Side-chain substitutions in an antibody Fv against toxin HigB-1

The target is the bacterial toxin HigB-1: MIHSFKDARLENLFRQGKHQAGLPTEITESIISRLAVIHSATTVKDLTSNSLRYEKLPMTRNKYSSVRVNSKYRLFFTWNDGAHDVHLSAHNYKSLLN

The starting Fv, numbered sequentially along each chain, is: VH: EVQLVESGGGLVQPGRSLRLSCAASGFLFKYFDMNWVRQAPGKGLEWVSGINNDGSSTSYADSVQGRFTISRDNGKNSLYLQMNSLRAEDTALYFCAKAHRSPYGNEGIDVWGQGTMVTVSS VL: QSELTQPRSVSGSPGQSVTISCTGSSSNIGGGNSVHWYQQHPGKAPKLLISGDKPYDSGVPDRFSGSKSGNTASLTISGLQAEDEADYYCQSYDSSLGILVFGTGTDVTVL

A model of the two together, with the target as the first chain:
């Protein structure tokens, strides 16, 4: 289940299904599809049985996980009995090292 | 703009059938649960039926179970209600209703249509 | 039981606070399920006002708030205004029946 979003645009897309200004329109359906899979997951194993390219990020001491949206974008989150702080990032998980 | 536009209401005799339609636009229809909610003249809101996003799960109020069938066509962004064996107590304004998603899995209805009137009278 | 109990009507003067109760059971409100509140003006479709304990979106005035305890939820309108005169419905999910349940509705009058 998704417990929180770091990005209000993702929260609004998830809750309402409306196009959000500032999200790439070409990937909006892929984003909501990945959010639906993350939301239906009860354990991280549910994410690894899909073709989502799930990763725990060793550079963050495995605090952060991600799933692929496309070649440019991934969804990032922490996992504690569900997903927290869900957000979209293009290529850069260096901001997660702080 | 999110819109739900109902159609197919009208005056029918008891025992007859009617099919309601709802055209949805402005949101990613296939990812959201949909509902029918009715309101008899001068009365409150009554939930009638619900269908999940891919149509694999349906539910019905006891008052309509076995007589009404909810369905959806995600390719046409459309929701339907087949109403068979209509009774006078089914007379109401019927709303197409979109559920929002909640982190806690408890649905509220964030978008309503304007409704289509069904009158069942001799 | 497929409905939640609300008072038939409540009233208040402009600027006062009013509270609408919504009472269910352990299979719905008392089971930890969220309570939603809808405002309906005459001749209009209902509008989602409160989802859980908070206004649903930025279009809902912050004078509207929700709370729940046990089997009972409450909608509070702080600083009542003339446009708040409408019918109000609560709604929850019933886990035993797997259905949505609405409250009986409350007519709010601004004196």
């Amino acid at each position: 289940m998704i417990h929180s979003f770091k990005d209000a645009r993702l929260e609004n897309l998830f809750r309402q299904g409306k196009h959000q200004a500032g999200l790439p329109t070409e990937i909006t359906e892929s984003i909501i599809s990945r959010l639906a899979v993350i939301h239906s997951a009860t354990t991280v194993k549910d994410l690894t049985s899909n073709s989502l390219r799930y990763e725990k990020l060793p550079m963050t001491r495995n605090k952060y996980s991600s799933v692929r949206v496309n070649s440019k974008y991934r969804l990032f989150f922490t996992w504690n009995d569900g997903a927290h702080d869900v957000h979209l990032s293009a290529h850069n998980y260096k901001s997660l090292l702080n | 703009e999110v819109q739900l536009v109902e159609s197919g209401g009208g005056l029918v005799q008891p025992g007859r059938s009617l099919r309601l339609s709802c055209a949805a636009s402005g949101f990613l229809f296939k990812y959201f649960d949909m509902n029918w909610v009715r309101q008899a003249p001068g009365k409150g809101l009554e939930w009638v039926s619900g269908i999940n996003n891919d149509g694999s799960s349906t539910s019905y109020a006891d008052s309509v179970q076995g007589r009404f069938t909810i369905s959806r066509d995600n390719g046409k962004n459309s929701l339907y209600l087949q109403m068979n064996s209509l009774r006078a107590e089914d007379t109401a304004l019927y709303f197409c209703a979109k559920a929002h998603r909640s982190p806690y899995g408890n649905e509220g209805i964030d978008v309503w249509g304007q409704g289509t009137m069904v009158t069942v009278s001799s | 039981q497929s409905e939640l109990t609300q008072p038939r009507s409540v009233s208040g003067s402009p600027g006062q606070s009013v509270t609408i109760s919504c009472t269910g059971s352990s299979s719905n409100i008392g089971g930890g399920n969220s309570v939603h509140w809808y405002q309906q003006h005459p001749g209009k479709a209902p509008k989602l006002l409160i989802s859980g304990d908070k206004p649903y979106d930025s279009g809902v005035p912050d004078r509207f708030s929700g709370s729940k305890s046990g089997n009972t939820a409450s909608l509070t309108i702080s600083g009542l205004q003339a446009e708040d005169e409408a019918d109000y419905y609560c709604q929850s999910y019933d886990s035993s029946l797997g259905i949505l349940v609405f409250g009986t509705g409350t007519d709010v009058t601004v004196l």

All structures and outcomes here are computed predictions, and none has been measured in a laboratory.

Heavy-chain L28I is predicted to be deleterious. Leu28, in CDR-H1, forms a backbone hydrogen bond with target Gly17 and rests against target Ile32. Isoleucine keeps the bond but trades Ile32 for target Thr28 and Glu29, while heavy-chain Tyr31 loses its hydrogen bond to Glu29. Branching next to the backbone may fit this surface poorly. The starting design remains the incumbent.

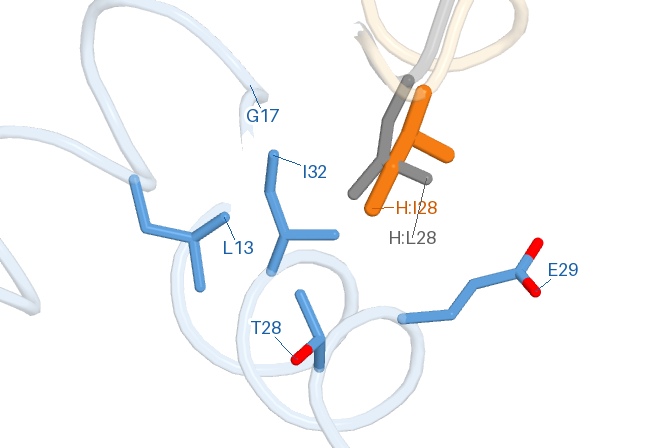
Heavy-chain L28I, with the old side chain in gray, the new in orange, and target Leu13, Gly17, Thr28, Glu29 and Ile32 in blue. The close-ups each come from a single predicted structure, whose polar contacts are dashed; the text counts only contacts that most of the models share.

With heavy-chain L28F, predicted binding is improved. Phenylalanine preserves the contacts with target Gly17 and Ile32 and also reaches Leu13, His19, Thr28 and Glu29. The broad ring probably covers this patch well enough to outweigh the loss, here too, of the hydrogen bond from heavy-chain Tyr31. This variant becomes the incumbent.

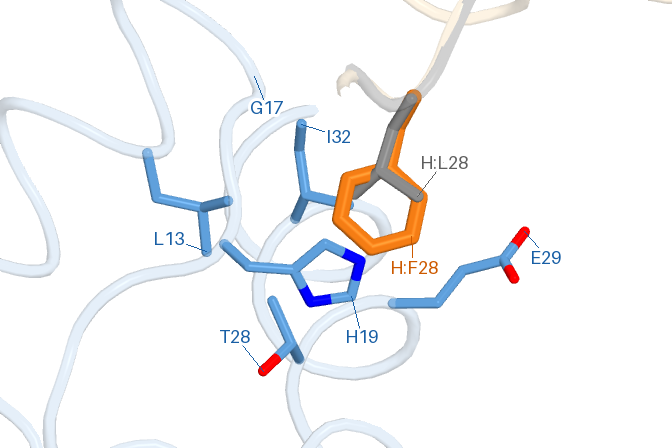
Heavy-chain L28F beside target Leu13, Gly17, His19, Thr28, Glu29 and Ile32.

Heavy-chain F28T is expected to reduce affinity sharply and is discarded. The variant cannot be placed reliably on the target, so its contacts are unknown. A small, polar threonine presumably cannot replace the ring's packing against target Leu13, Ile32 and their neighbors.

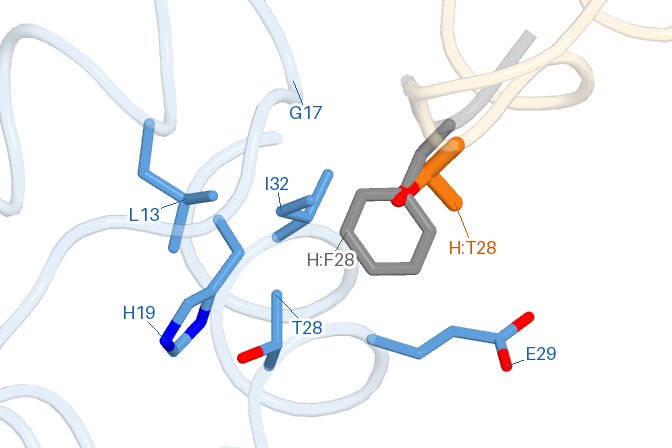
Heavy-chain F28T with target Leu13, Gly17, His19, Thr28, Glu29 and Ile32.

Heavy-chain Y104N, in CDR-H3, is predicted to be beneficial. Tyrosine has no stable partner on the target, whereas asparagine forms a hydrogen bond with target His3. The short amide seems better placed to meet the imidazole, and Asn104 joins Phe28 in the incumbent.

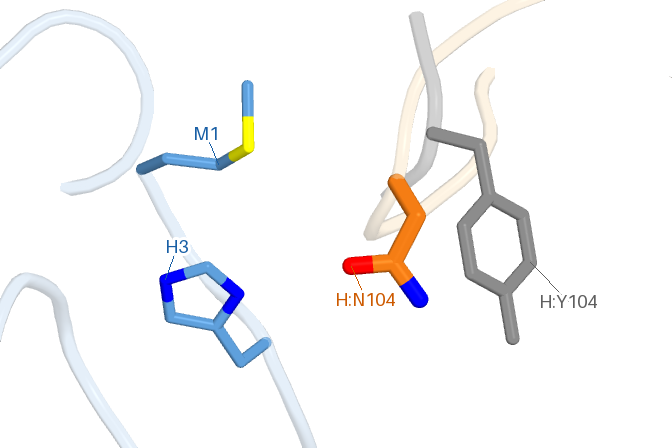
Heavy-chain Y104N near target Met1 and His3.

Predicted binding is greatly reduced by heavy-chain K98H, and the incumbent stands. At the base of CDR-H3, histidine retains lysine's hydrogen bond to the backbone of target Gln16 and lies against that residue. Heavy-chain Asp110 gains a hydrogen bond to Gln16, but heavy-chain Tyr31 shifts from target Ser33 and Ala36 to Glu29, and heavy-chain Phe32 leaves target Ile32. The rigid ring may disturb CDR-H1 packing more than the new polar contacts can repay.

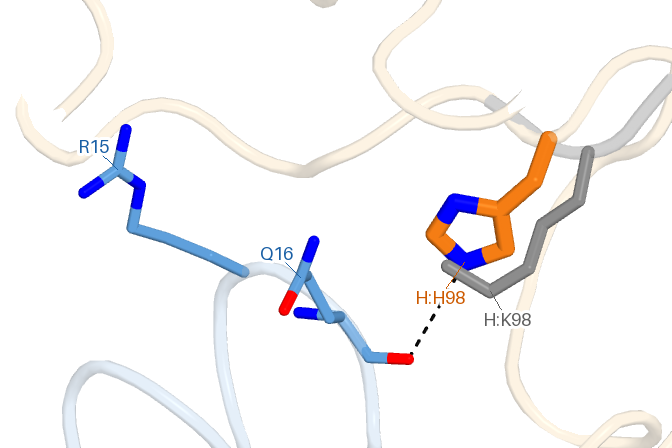
Heavy-chain K98H beside target Arg15 and Gln16.

Heavy-chain R101M is predicted to be neutral and is not adopted. Like arginine, methionine at this CDR-H3 position lies against target Phe14 and pairs its backbone with that of target Arg15, suggesting that the positive charge is dispensable. Extra packing by heavy-chain Tyr31, Pro103 and Asn104 brings no net gain.

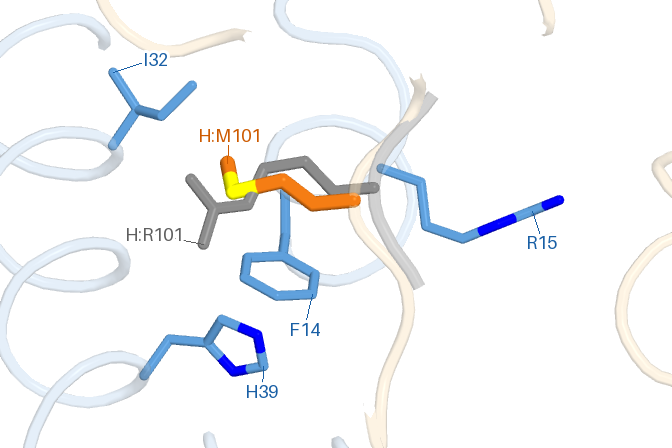
Heavy-chain R101M with target Phe14, Arg15, Ile32 and His39.

Heavy-chain H100E leaves predicted binding unchanged. His100, in CDR-H3, only grazes target Arg15, while glutamate forms a salt bridge with it. However, heavy-chain Asn104 loses its hydrogen bond to target His3, and the two effects may cancel. The incumbent keeps histidine.

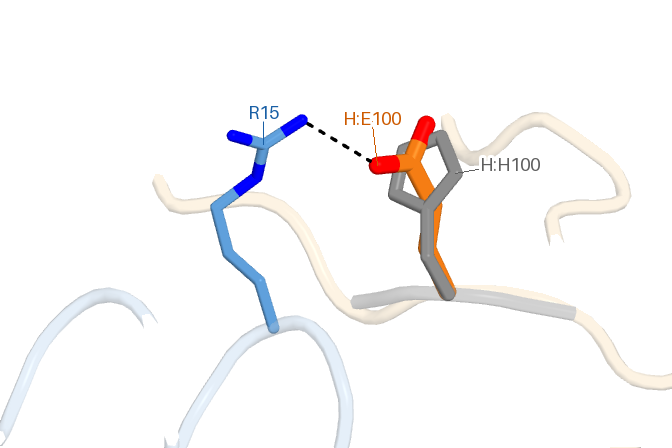
Heavy-chain H100E beside target Arg15.

Heavy-chain R101L+P103D is predicted to be strongly deleterious and is dropped. Leu101 maintains the contacts with target Phe14 and Arg15, and Asp103 meets target His3 as proline does, but the hydrogen bond from heavy-chain Asn104 to His3 disappears. That loss also occurs in the neutral H100E variant, so it hardly explains the size of the effect. Removing proline may loosen the loop, though neither substitution is tested alone.

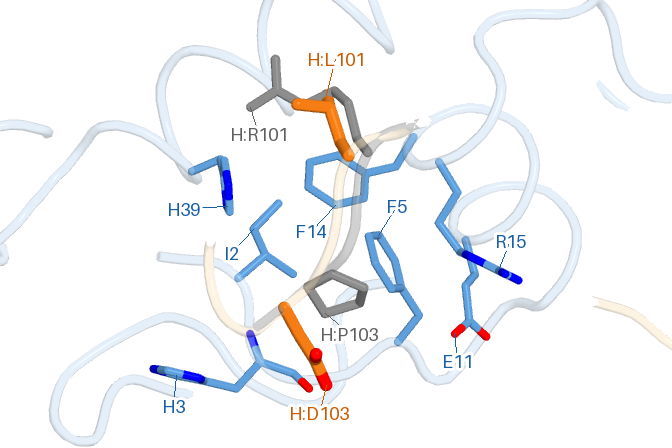
Heavy-chain R101L+P103D with target His3, Phe5, Glu11, Phe14 and Arg15.

When heavy-chain F28T is tried in the incumbent that carries Asn104, predicted binding is again greatly reduced. No dependable pose emerges, and the added bond to target His3 apparently cannot compensate for the missing ring. Phe28 stays.

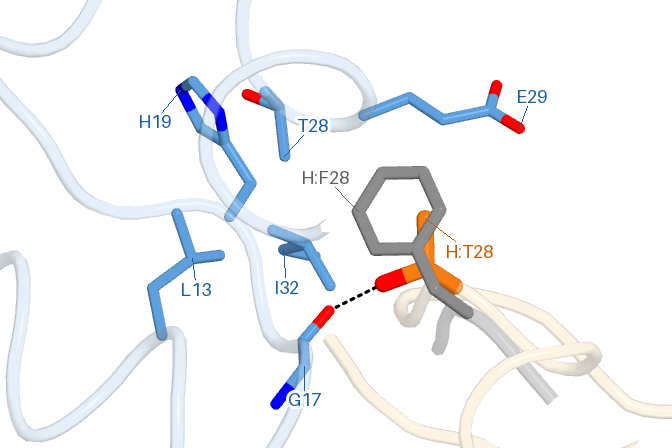
Heavy-chain F28T near target Leu13, Gly17, His19, Thr28, Glu29 and Ile32.

Heavy-chain G26K is expected to leave affinity about the same. Glycine and lysine alike only brush target Lys18, so this CDR-H1 position appears too peripheral for the added charge to matter. The substitution is not kept.

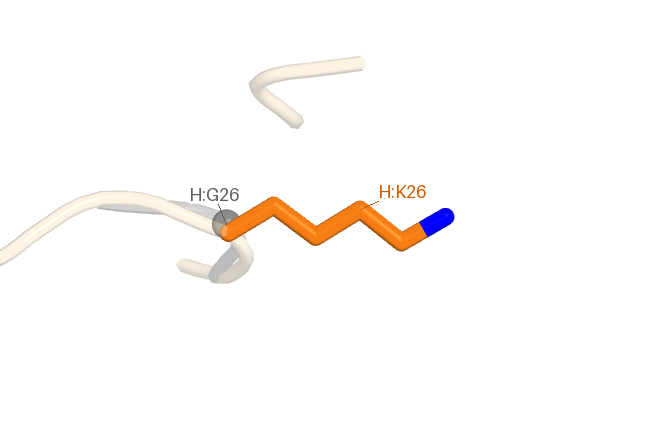
Heavy-chain G26K, with no target residue close enough to draw.

With heavy-chain R101Q, predicted binding is unchanged, as is the incumbent. Glutamine keeps the packing against target Phe14 and the backbone bond to target Arg15, and adds a hydrogen bond to the Phe14 backbone. Heavy-chain Pro103 also reaches Phe14. The contacts shared by arginine, methionine and glutamine seem to matter more than these additions.

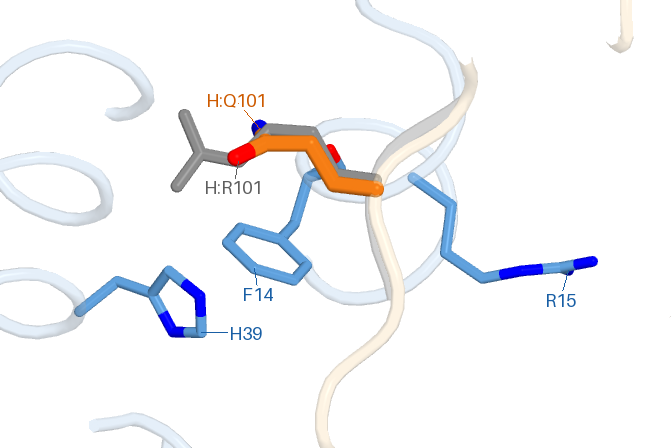
Heavy-chain R101Q beside target Phe14, Arg15 and His39.

Heavy-chain F28Y+F32A is expected to reduce affinity and is set aside. Tyr28 holds much of phenylalanine's site but exchanges target Leu13 and His19 for Lys18. Ala32 gives up all the packing that Phe32 makes with target Arg15, Gln16, Gly17 and Ile32. Heavy-chain Phe27 and Tyr31 lose touch with target Gly17 and Ala36, respectively, and new hydrogen bonds to target Glu29 and Ile2 do not make up the difference. The gap left by alanine is a plausible cause, but its effect cannot be separated from that of the added hydroxyl.

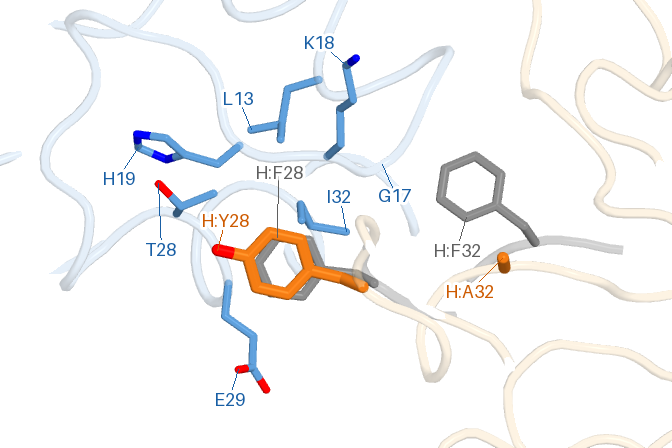
Heavy-chain F28Y+F32A with target Leu13, Gly17, Lys18, His19, Thr28, Glu29 and Ile32.

Heavy-chain Y31L is predicted to be highly deleterious. Tyr31 lies along a target helix, spanning Ile32, Ser33 and Ala36. Leucine reaches only Ile32, and heavy-chain Phe32 loses its own contact with that residue. The aromatic ring probably both covers the helix and supports its neighbor, and the incumbent retains it.

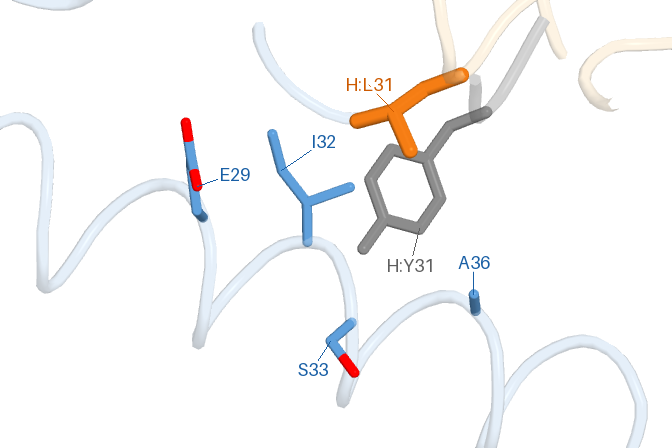
Heavy-chain Y31L beside target Glu29, Ile32, Ser33 and Ala36.

Light-chain Y56T reduces predicted binding and is not carried forward. Tyr56, in CDR-L2, lies against target Arg15 and hydrogen-bonds to it through its own backbone, whereas threonine makes no lasting contact. Heavy-chain Arg101 and Pro103 gain contacts with target Phe14 and Arg15, respectively, but these apparently cannot replace an aromatic ring beside the arginine.

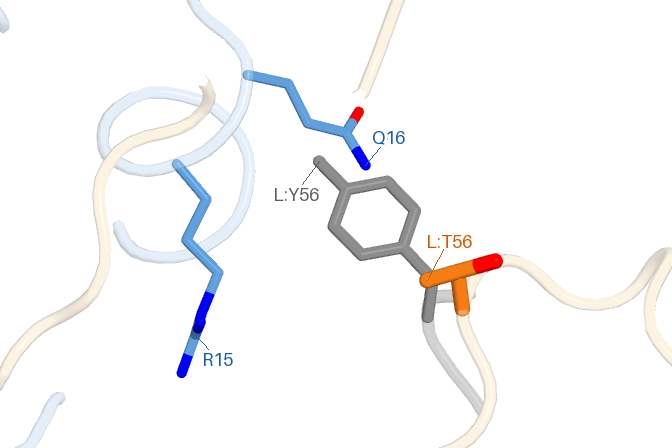
Light-chain Y56T near target Arg15 and Gln16.

Heavy-chain R101I+S102P is predicted to be deleterious, leaving the incumbent in place. Ile101 preserves arginine's contacts, and Pro102 replaces a serine that only skims target Phe14 and His39. Both new residues add backbone hydrogen bonds to target Arg15. Yet heavy-chain Pro103 moves from target His3 to Arg15, and light-chain Tyr56 leaves Arg15 for target Gln16. Together, the two conformationally restricted residues may reshape the loop at the light chain's expense.

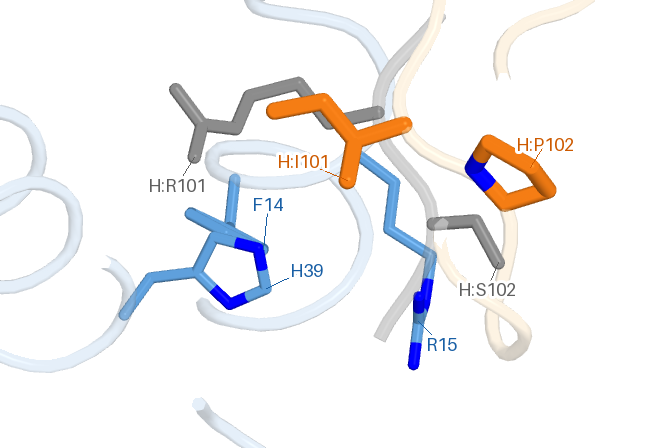
Heavy-chain R101I+S102P with target Phe14, Arg15 and His39.

Heavy-chain S102E+N106G is expected to enhance affinity and becomes the incumbent. In place of serine's glancing contacts, Glu102 lies along target Arg15 and forms a salt bridge with it. Position 106 has no persistent target contact before or after. Heavy-chain Tyr31 trades target Ala36 for packing and a hydrogen bond with target Glu29, and heavy-chain Arg101 bonds to the backbone of target Phe14. Charge pairing is a plausible source of the gain, but glycine may also help the loop settle, and neither substitution is isolated.

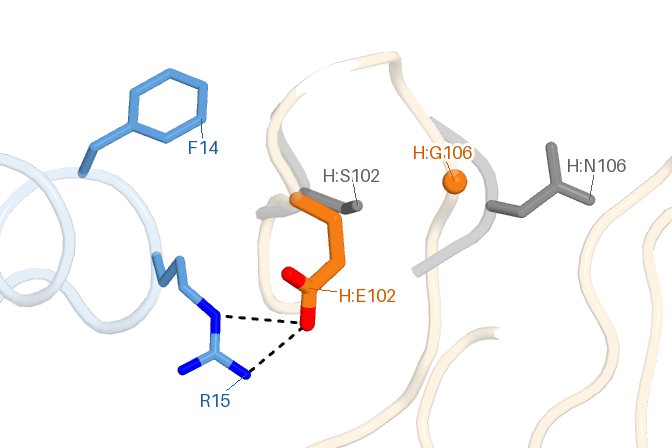
Heavy-chain S102E+N106G beside target Phe14 and Arg15.

With heavy-chain G105Y, predicted binding is reduced. Gly105 makes marginal contact with target Met1, tyrosine finds no steady partner, and heavy-chain Pro103 gains packing against target Phe14. These contacts do not explain the loss, although the loop may need glycine's flexibility. The incumbent is retained.

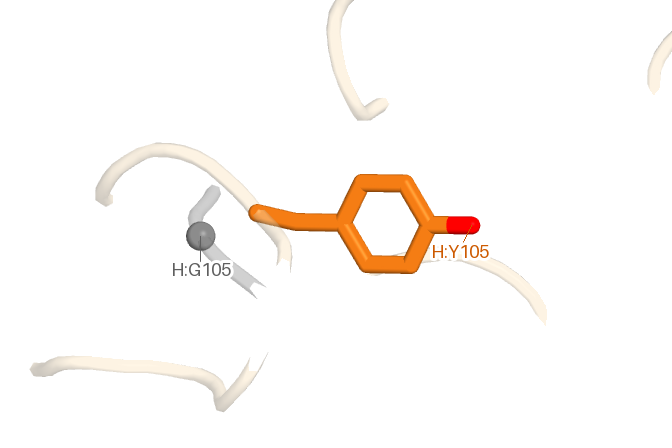
Heavy-chain G105Y, with no target residue near enough to show.

The best design overall carries heavy-chain L28F+S102E+Y104N+N106G. Its predicted binding is greatly improved over the start, and its interface is modelled with confidence.

Its sequence is: VH: EVQLVESGGGLVQPGRSLRLSCAASGFFFKYFDMNWVRQAPGKGLEWVSGINNDGSSTSYADSVQGRFTISRDNGKNSLYLQMNSLRAEDTALYFCAKAHREPNGGEGIDVWGQGTMVTVSS VL: QSELTQPRSVSGSPGQSVTISCTGSSSNIGGGNSVHWYQQHPGKAPKLLISGDKPYDSGVPDRFSGSKSGNTASLTISGLQAEDEADYYCQSYDSSLGILVFGTGTDVTVL

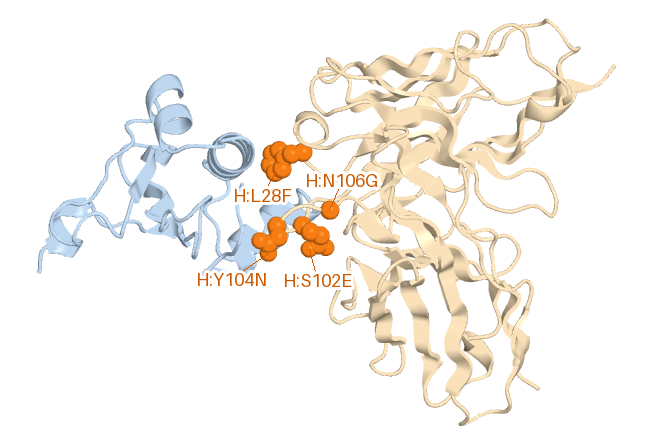
The whole final complex, with the target in pale blue, the binder in pale orange and the side chains that differ from the start as orange spheres.

Against HigB-1, the predictions favor an aromatic CDR-H1. Heavy-chain Phe28 covers the patch around target Leu13, His19 and Ile32, heavy-chain Tyr31 follows the helix from target Glu29 to Ser33, and heavy-chain Phe32 spans target Arg15 to Gly17 and Ile32. Beside them, heavy-chain Lys30 pairs with target Glu29, though no variant tests it. Around target Arg15 and Gln16, the favored arrangement combines light-chain Tyr56 with heavy-chain Lys98 and an acidic Glu102, the latter accompanied by Gly106. Target His3 is best met by a small hydrogen-bonding residue, heavy-chain Asn104. Heavy-chain position 101 accepts long, flexible side chains, charged or not, against target Phe14.

The predictions disfavor beta-branched residues at heavy-chain position 28, histidine at 98, tyrosine at 105, and shrinking the interface aromatics of either chain. Less certainly, because the evidence comes from paired substitutions, they also disfavor removing heavy-chain Pro103 or placing another proline before it. An added hydrogen bond or salt bridge does not by itself ensure better predicted binding, particularly when established contacts are lost in exchange.